# A nanobody against a DUF2218 domain

Target, a DUF2218 domain-containing protein from Alcanivoracaceae: MATSNATIETIEGARYLRRLCKHWSHKFAVSFDDTHGEVPFSDEASLTLSATDTALHLQLTHVDADALPQLQQVVVDHLQRFAGDSVLAITWTPG

Starting nanobody: EVQLVESGGGVVQPGGSLRLSCVASRIKFNMLLMAWYRQTPGNQRDWLATIFGGGRTKYADSVKGRFTVSRDNAKNTVYLQMNSLRPEDTALYYCRDLIRLYWGQGTLVTVSS

Modelled complex:
């Protein structure tokens, strides 16, 4: 089980959380409210999101540590799409 | 449960081309993160290429420029187009779902004179 975390400094955290969770609700059993979201990609991989006024916190988990960096890229690509021209600084650290 | 079935392997001359297919069995299957690997006897499976749900692709240096991964979401299928094949490309080729960690059964590619 491998875990990685990221904190994105943004005042748009709740908006990114809502858009991402709504986007993936069509495919996965997502649960979310205004400040927290859980995206269970599978029994083997999941994403949690937590939003504050100034940050969006991400926790990504995968049972296969070799697959985790590629799943990180999936999350980054989707968030960057919602951010449009704003460049999000996303750095993953081991949990 | 999901099953992945590779096809399209065979015997081809050096310099030739083959197109491999990987079909996922479930209609609701989301091909969010799919990859191709290959294995030669006595060795670990080597990563070759990844295709992401949004269309981004990545390749191992050994196949970059010769292999192209693509997808057809309507058919739940991922493809590997292999051009300019060399004898060292001889291997059992697998697709893998990197979200659910499923492997296919493999399809054999033999490149020989």
């Amino acid at each position: 089980m491998a875990t990685s975390n990221a904190t994105i400094e943004t005042i748009e955290g709740a908006r990114y959380l809502r858009r991402l969770c709504k986007h993936w609700s069509h495919k996965f059993a997502v649960s979310f409210d205004d400040t927290h979201g859980e995206v269970p990609f599978s029994d083997e991989a999941s994403l949690t999101l937590s939003a504050t006024d100034t940050a969006l916190h991400l926790q990504l988990t995968h049972v296969d540590a070799d697959a985790l960096p590629q799943l990180q890229q999936v999350v980054v690509d989707h968030l960057q799409r919602f951010a449009g021209d704003s460049v999000l600084a996303i750095t993953w650290t081991p949990g | 449960e999901v099953q992945l079935v590779e096809s399209g392997g065979g015997v081809v001359q050096p310099g030739g081309s083959l197109r491999l297919s990987c079909v996922a069995s479930r209609i609701k299957f989301n091909m969010l993160l799919m990859a191709w690997y290959r294995q030669t006897p006595g060795n670990q499976r080597d990563w070759l290429a990844t295709i992401f749900g949004g269309g981004r692709t990545k390749y191992a240096d050994s196949v970059k420029g010769r292999f192209t991964v693509s997808r057809d979401n309507a058919k739940n299928t991922v493809y590997l187009q292999m051009n300019s094949l060399r004898p060292e490309d001889t291997a059992l080729y697998y697709c893998r779902d990197l979200i659910r960690l499923y492997w296919g059964q493999g399809t054999l590619v033999t490149v020989s004179s």

The site spans helices and neighbouring strands of the target. One helical stretch presents nonpolar Leu71 and Val74 among polar Gln70, Gln73, Asp77 and His78. The strands supply Phe41, Ser42 and His62, with Asp64 in an adjoining loop, while Trp24, Lys27 and Phe28 form another flank. The nanobody engages this surface with all three CDRs.

Numbering runs sequentially along each chain and follows no antibody scheme. All structures here are computer models, and every effect on binding is predicted from them rather than measured. Each mutant is compared with the parent, meaning the best design up to that point.

## Arg100→Gln

This CDR3 mutant is expected to be a much weaker binder. In the parent, Arg100 only grazes target Phe28, Phe41, Ser42 and Glu44, yet with glutamine the model cannot place the nanobody reliably. Such light contacts do not explain the loss, although the positive charge may matter near target Glu44.

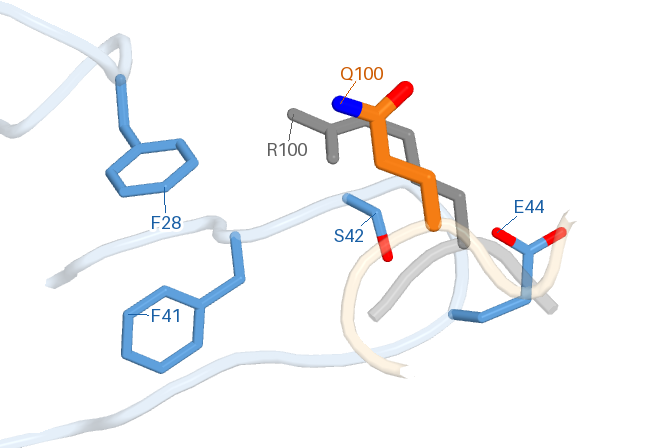
Arg100→Gln near target Phe28, Phe41, Ser42 and Glu44, with the old side chain gray, the new one orange and target residues blue. These views use one predicted model apiece and draw its polar contacts as dashes; the discussion ignores those that don't recur across predictions.

## Arg56→Asp

Reversing this CDR2 charge ranks far lower. Arg56 lies against target Gln73 and forms a salt bridge with target Asp77, whereas the mutant has no dependable binding geometry. Aspartate is much shorter and would face a like charge, which probably turns attraction into repulsion.

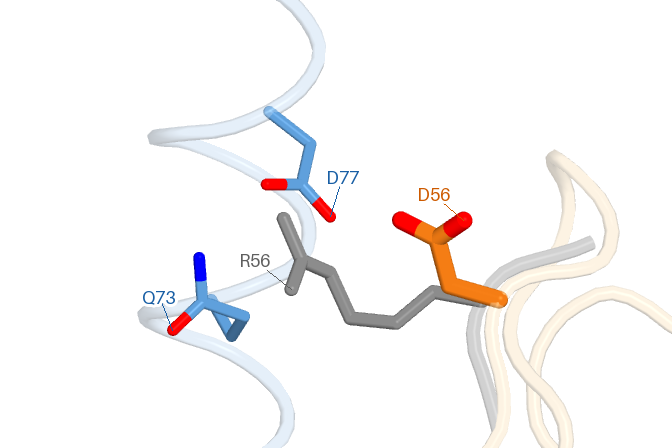
Arg56→Asp, overlaid on the parent's pose, with target Gln73 and Asp77.

## Lys58→Glu

The mutant is expected to be a much stronger binder. Lys58, in CDR2, has no lasting contact with the target, but glutamate forms a hydrogen bond to target Gln70. A carboxylate is a good acceptor for a glutamine amide, and this pairing plausibly underlies the gain. Glu58 is carried forward.

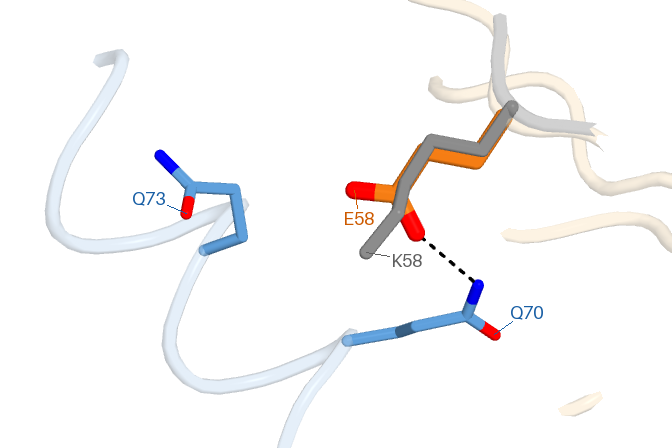
Lys58→Glu with target Gln70 and Gln73.

## Leu32→Gly/Leu33→Asp/Leu98→Phe

Together these substitutions rank far below the parent. In CDR1, Leu32 rests against target Phe28, Phe41 and Val74, and Leu33 against target Gln70, Leu71 and Val74. In CDR3, the backbone of Leu98 bonds to target His62. No convincing complex emerges for the mutant. Removing one leucine and putting a charge in place of its neighbour would suit this oily patch poorly, but the individual effects cannot be separated.

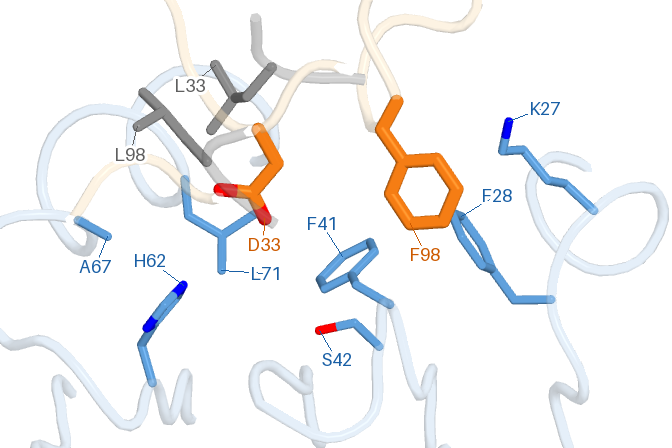
Leu33→Asp and Leu98→Phe among target residues including Phe41, His62, Ala67 and Leu71.

## Leu32→Tyr/Leu33→Pro/Ile99→Gly

A much weaker binder is again expected. Besides the CDR1 leucines, this mutant gives up CDR3 Ile99, which nestles against target Phe41 and Leu71 and makes a backbone hydrogen bond to target Ser42. How it would dock is uncertain. Tyrosine adds bulk, proline restricts the backbone and glycine leaves a void, and any of these could spoil the nonpolar fit.

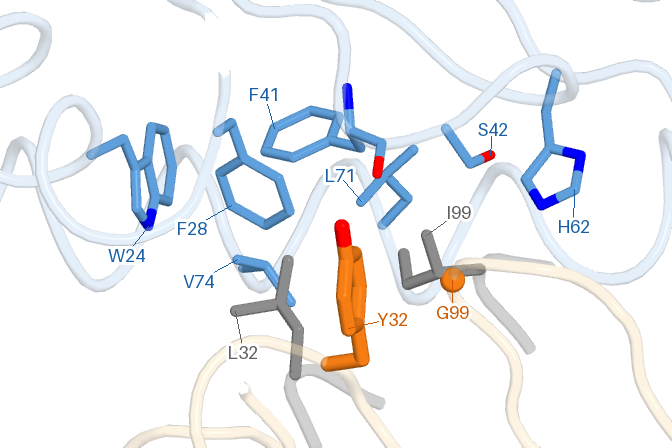
Ile99→Gly and Leu32→Tyr, overlaid on the parent's pose, with target residues including Phe28, Phe41, Leu71 and Val74.

## Leu98→Ile

This conservative exchange ranks far lower. Isoleucine keeps the backbone hydrogen bond to target His62 and adds contact with target Ala67, but nanobody Glu58 loses its bond to target Gln70. Branching closer to the backbone may shift how the nanobody sits, so that a local gain is paid for elsewhere.

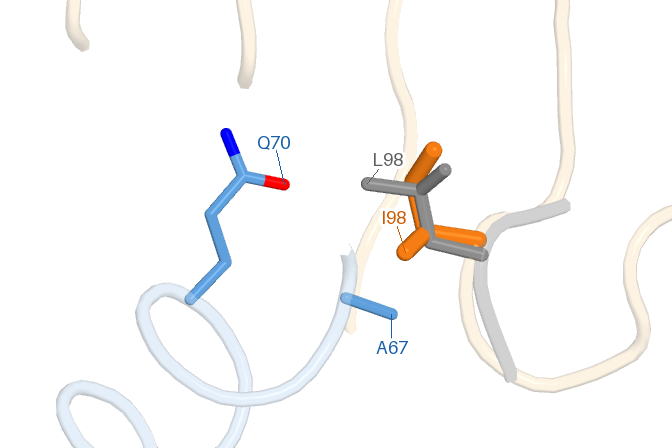
Leu98→Ile with target Ala67 and Gln70.

## Asn30→Leu/Ile99→Gly/Leu101→Met

The combination is expected to bind much more weakly. In the parent, CDR1 Asn30 touches target Lys27 and Phe28, and CDR3 Leu101 lies along target Glu44, His62 and Asp64. The mutant cannot be positioned with confidence. Losing the Ile99 side chain from between target Phe41 and Leu71 is a plausible cause, though Gly99 is never tested alone.

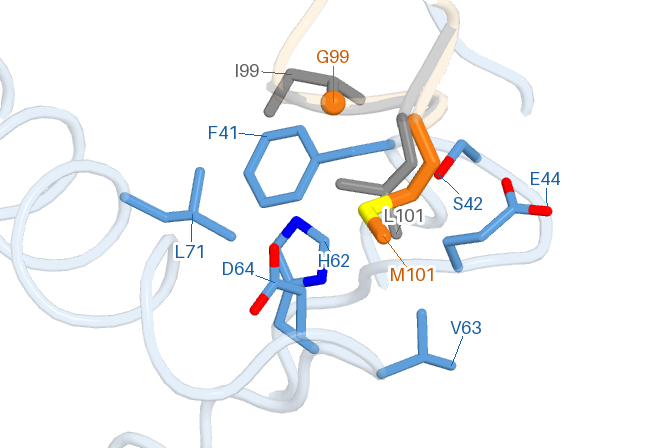
Leu101→Met and Ile99→Gly, overlaid on the parent's pose, with target residues including Phe41, Glu44, His62, Asp64 and Leu71.

## Phe52→Arg

Arginine at this CDR2 position ranks far below phenylalanine. The parent's ring covers target Gln70, Gln73 and Val74, and without it the model finds no trustworthy arrangement. Although target Asp77 is nearby, a flexible, charged side chain probably cannot replace a flat, nonpolar face against the helix.

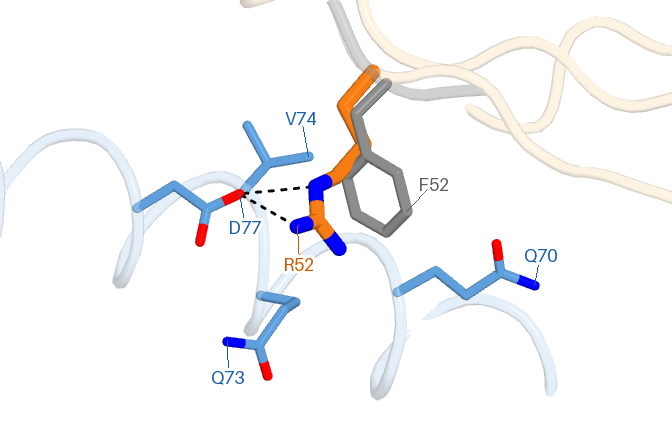
Phe52→Arg with target Gln70, Gln73, Val74 and Asp77.

## Asn30→Asp/Gly53→Asp/Arg96→Lys

This mutant is expected to be a stronger binder. Asp30 stays against target Phe28, though in this model it lacks the asparagine's contact with target Lys27. In CDR2, Asp53 brushes target Val74 and His78, where glycine made no regular contact. In CDR3, Lys96 preserves the arginine's salt bridge to target Asp64. These small shifts do not reveal the source of the gain, and all three substitutions pass into the new parent.

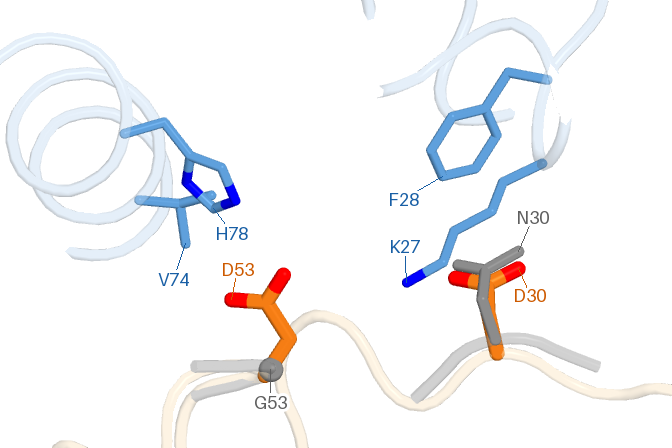
Asn30→Asp and Gly53→Asp with target Lys27, Phe28, Val74 and His78.

## Arg56→Lys

Exchanging one basic residue for another here ranks lower. Lysine retains the salt bridge to target Asp77 but no longer lies against target Gln73, and nanobody Leu32 loses touch with target Val74. Charge appears to be only part of the requirement, with arginine's reach and broad guanidinium group probably helping to seat CDR2.

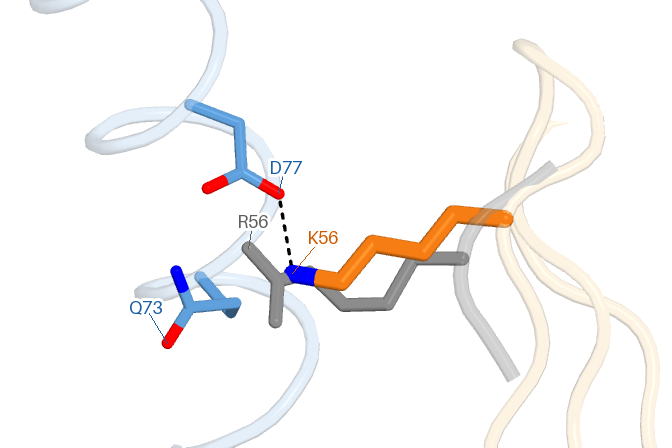
Arg56→Lys with target Gln73 and Asp77.

## Leu32→Pro

The proline mutant is expected to be a far weaker binder. Leu32 reaches target Phe41 and Val74 in the parent, whereas proline keeps no consistent hold on the target. Its ring folds back onto the backbone, probably leaving the nonpolar patch uncovered, and it may also distort CDR1.

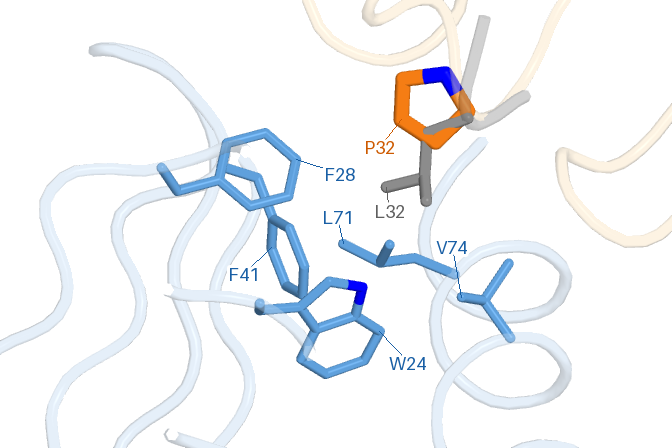
Leu32→Pro with target Trp24, Phe28, Phe41, Leu71 and Val74.

## Lys28→Ser/Phe52→Ser/Ile99→Leu

These substitutions rank lower as a group. Nanobody position 28 stays clear of the target with either residue, and Leu99 reproduces the isoleucine's contacts. Ser52, however, only skims target Val74, where the ring also covered target Gln70 and Gln73. Nanobody Leu33 loses target Val74, and Glu58 its bond to target Gln70. The missing ring is the likeliest cause, although this mutant does not isolate it.

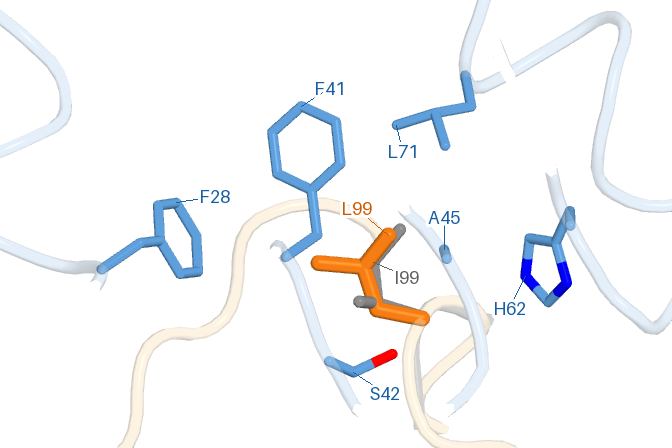
Ile99→Leu with target residues including Phe41, Ser42 and Leu71.

## Gly54→Leu

Adding a side chain at this CDR2 position ranks higher. Glycine offers no persistent contact, while leucine lies against target Asp77 and His78. Nanobody Asp53 also settles against target His78, and Leu32 reaches target Trp24. Leucine seems to extend the interface along the helix, showing that polar residues can also provide a packing surface. It joins the parent.

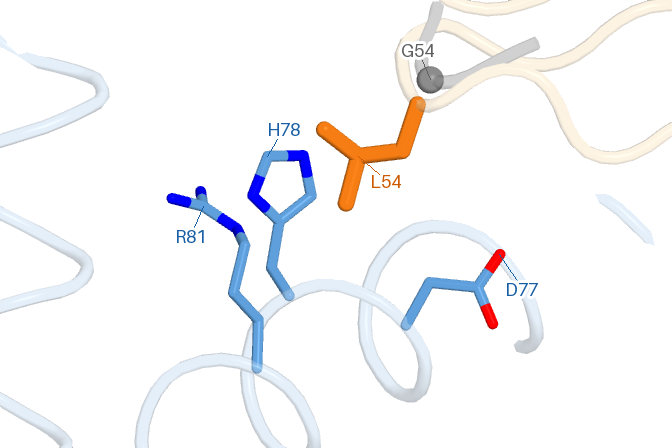
Gly54→Leu with target Asp77, His78 and Arg81.

## Leu33→Ala/Asp53→Asn/Arg56→Val

The expected result is a much weaker binder. Ala33 only just reaches target Gln70 and loses target Leu71 and Val74. Asn53 lacks the hydrogen bond that Asp53 now makes to target His78, and Val56 cannot form a salt bridge with target Asp77. Nanobody Thr50 lets go of target Gln70, and Leu32 of target Trp24. Nanobody Leu98 and Ile99 pick up contact with target Gln70, and Ile99 a backbone bond to target His62, suggesting a shifted fit that does not make up for the losses.

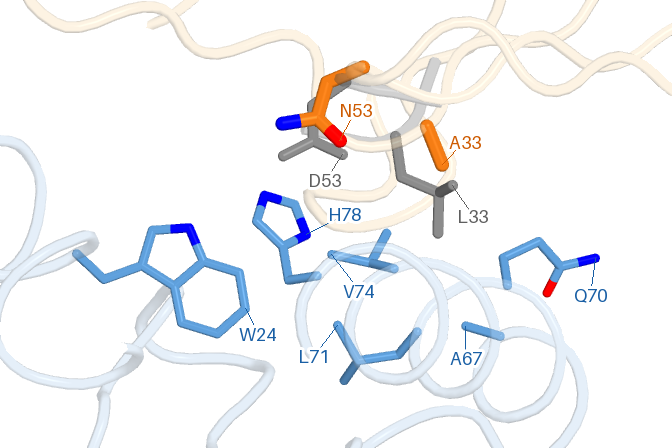
Leu33→Ala and Asp53→Asn with target residues including Gln70, Leu71, Val74 and His78.

## Asp53→Asn/Leu54→Met/Ile99→Tyr

This mutant ranks far lower. Asn53 keeps the hydrogen bond to target His78, and Met54 extends the leucine's contacts to target Arg81. Tyr99 holds the backbone bond to target Ser42 but trades target Leu71 for Phe28. Nanobody Arg100 now meets target Ser42, while Lys96 and Leu101 both part from target Asp64, breaking the salt bridge. The larger ring may displace CDR3, though the CDR2 substitutions could also contribute.

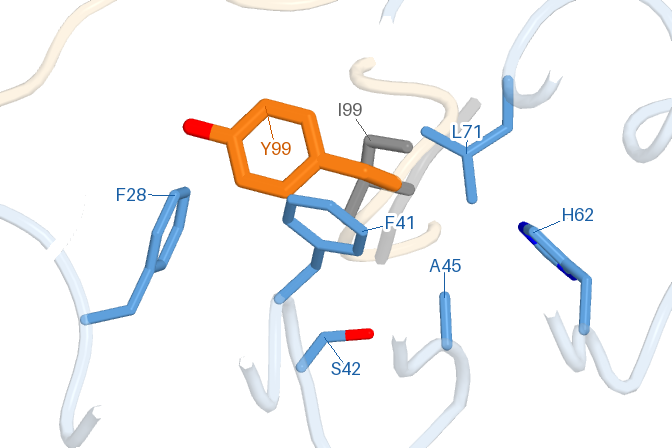
Ile99→Tyr with target residues including Phe28, Phe41, Ser42 and Leu71.

## Leu33→Phe

Phenylalanine is expected to make a weaker binder. Like leucine, it touches target Gln70, Leu71 and Val74, and nanobody Leu32 and Leu101 gain contact with target Phe28 and Val63, respectively. However, nanobody Glu58 loses its bond to target Gln70, and Ile99 separates from target Leu71. The extra bulk probably nudges the surrounding residues out of place.

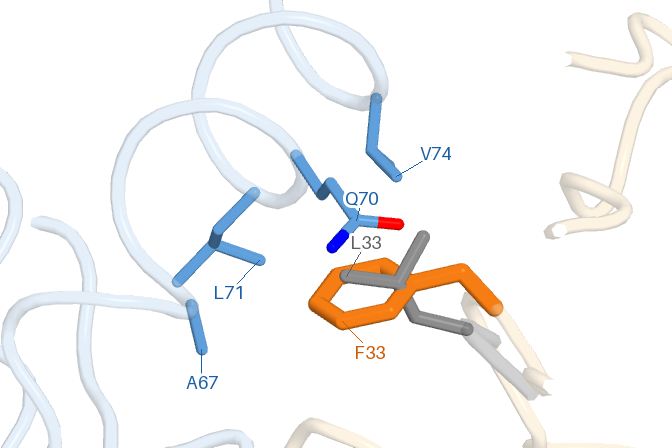
Leu33→Phe with target Ala67, Gln70, Leu71 and Val74.

## The resulting design

The best design carries Asn30→Asp/Gly53→Asp/Gly54→Leu/Lys58→Glu/Arg96→Lys and is expected to be a much stronger binder than the starting nanobody. Its interface is modelled with confidence and includes a salt bridge between nanobody Asp30 and target Lys27.

Final sequence: EVQLVESGGGVVQPGGSLRLSCVASRIKFDMLLMAWYRQTPGNQRDWLATIFDLGRTEYADSVKGRFTVSRDNAKNTVYLQMNSLRPEDTALYYCKDLIRLYWGQGTLVTVSS

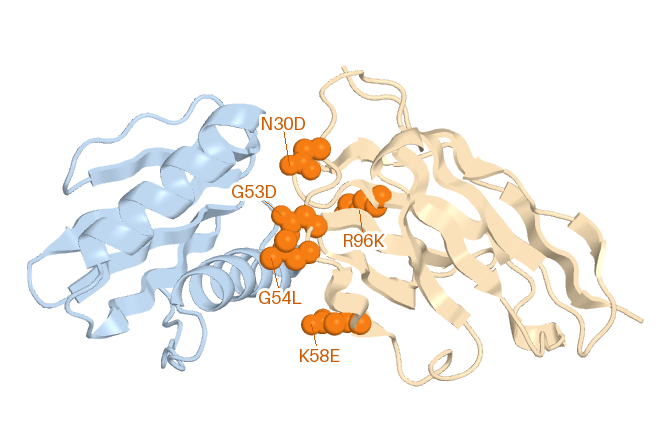
The whole final complex, with the target pale blue, the nanobody pale orange and side chains that differ from the start as orange spheres.

## What the target wants from a binder

The predictions favor a closely fitted nonpolar centre. Nanobody Leu32, Leu33 and Ile99 supply medium-sized aliphatic side chains for target Trp24, Phe41, Leu71 and Val74, and Phe52 lays an aromatic face on the helix. Leucine at nanobody position 54 extends the packing to target Asp77 and His78.

Around this centre, they favor complementary polar partners: arginine at nanobody position 56 for target Asp77, glutamate at 58 alongside Thr50 for target Gln70, and a basic residue at 96 for target Asp64. Nanobody Asp30 and Asp53 pair with target Lys27 and His78, though their separate worth is unknown. CDR3 is best left with its backbone bonds to target Ser42 and His62, and with Leu98 and Arg100 in place.

The models argue against shrinking, charging or enlarging the central side chains, against proline at nanobody position 32, and against an acid facing target Asp77. Even close analogues, such as isoleucine at 98 or lysine at 56, rank lower, so a substitution should be judged by the whole interface as well as by its own contacts.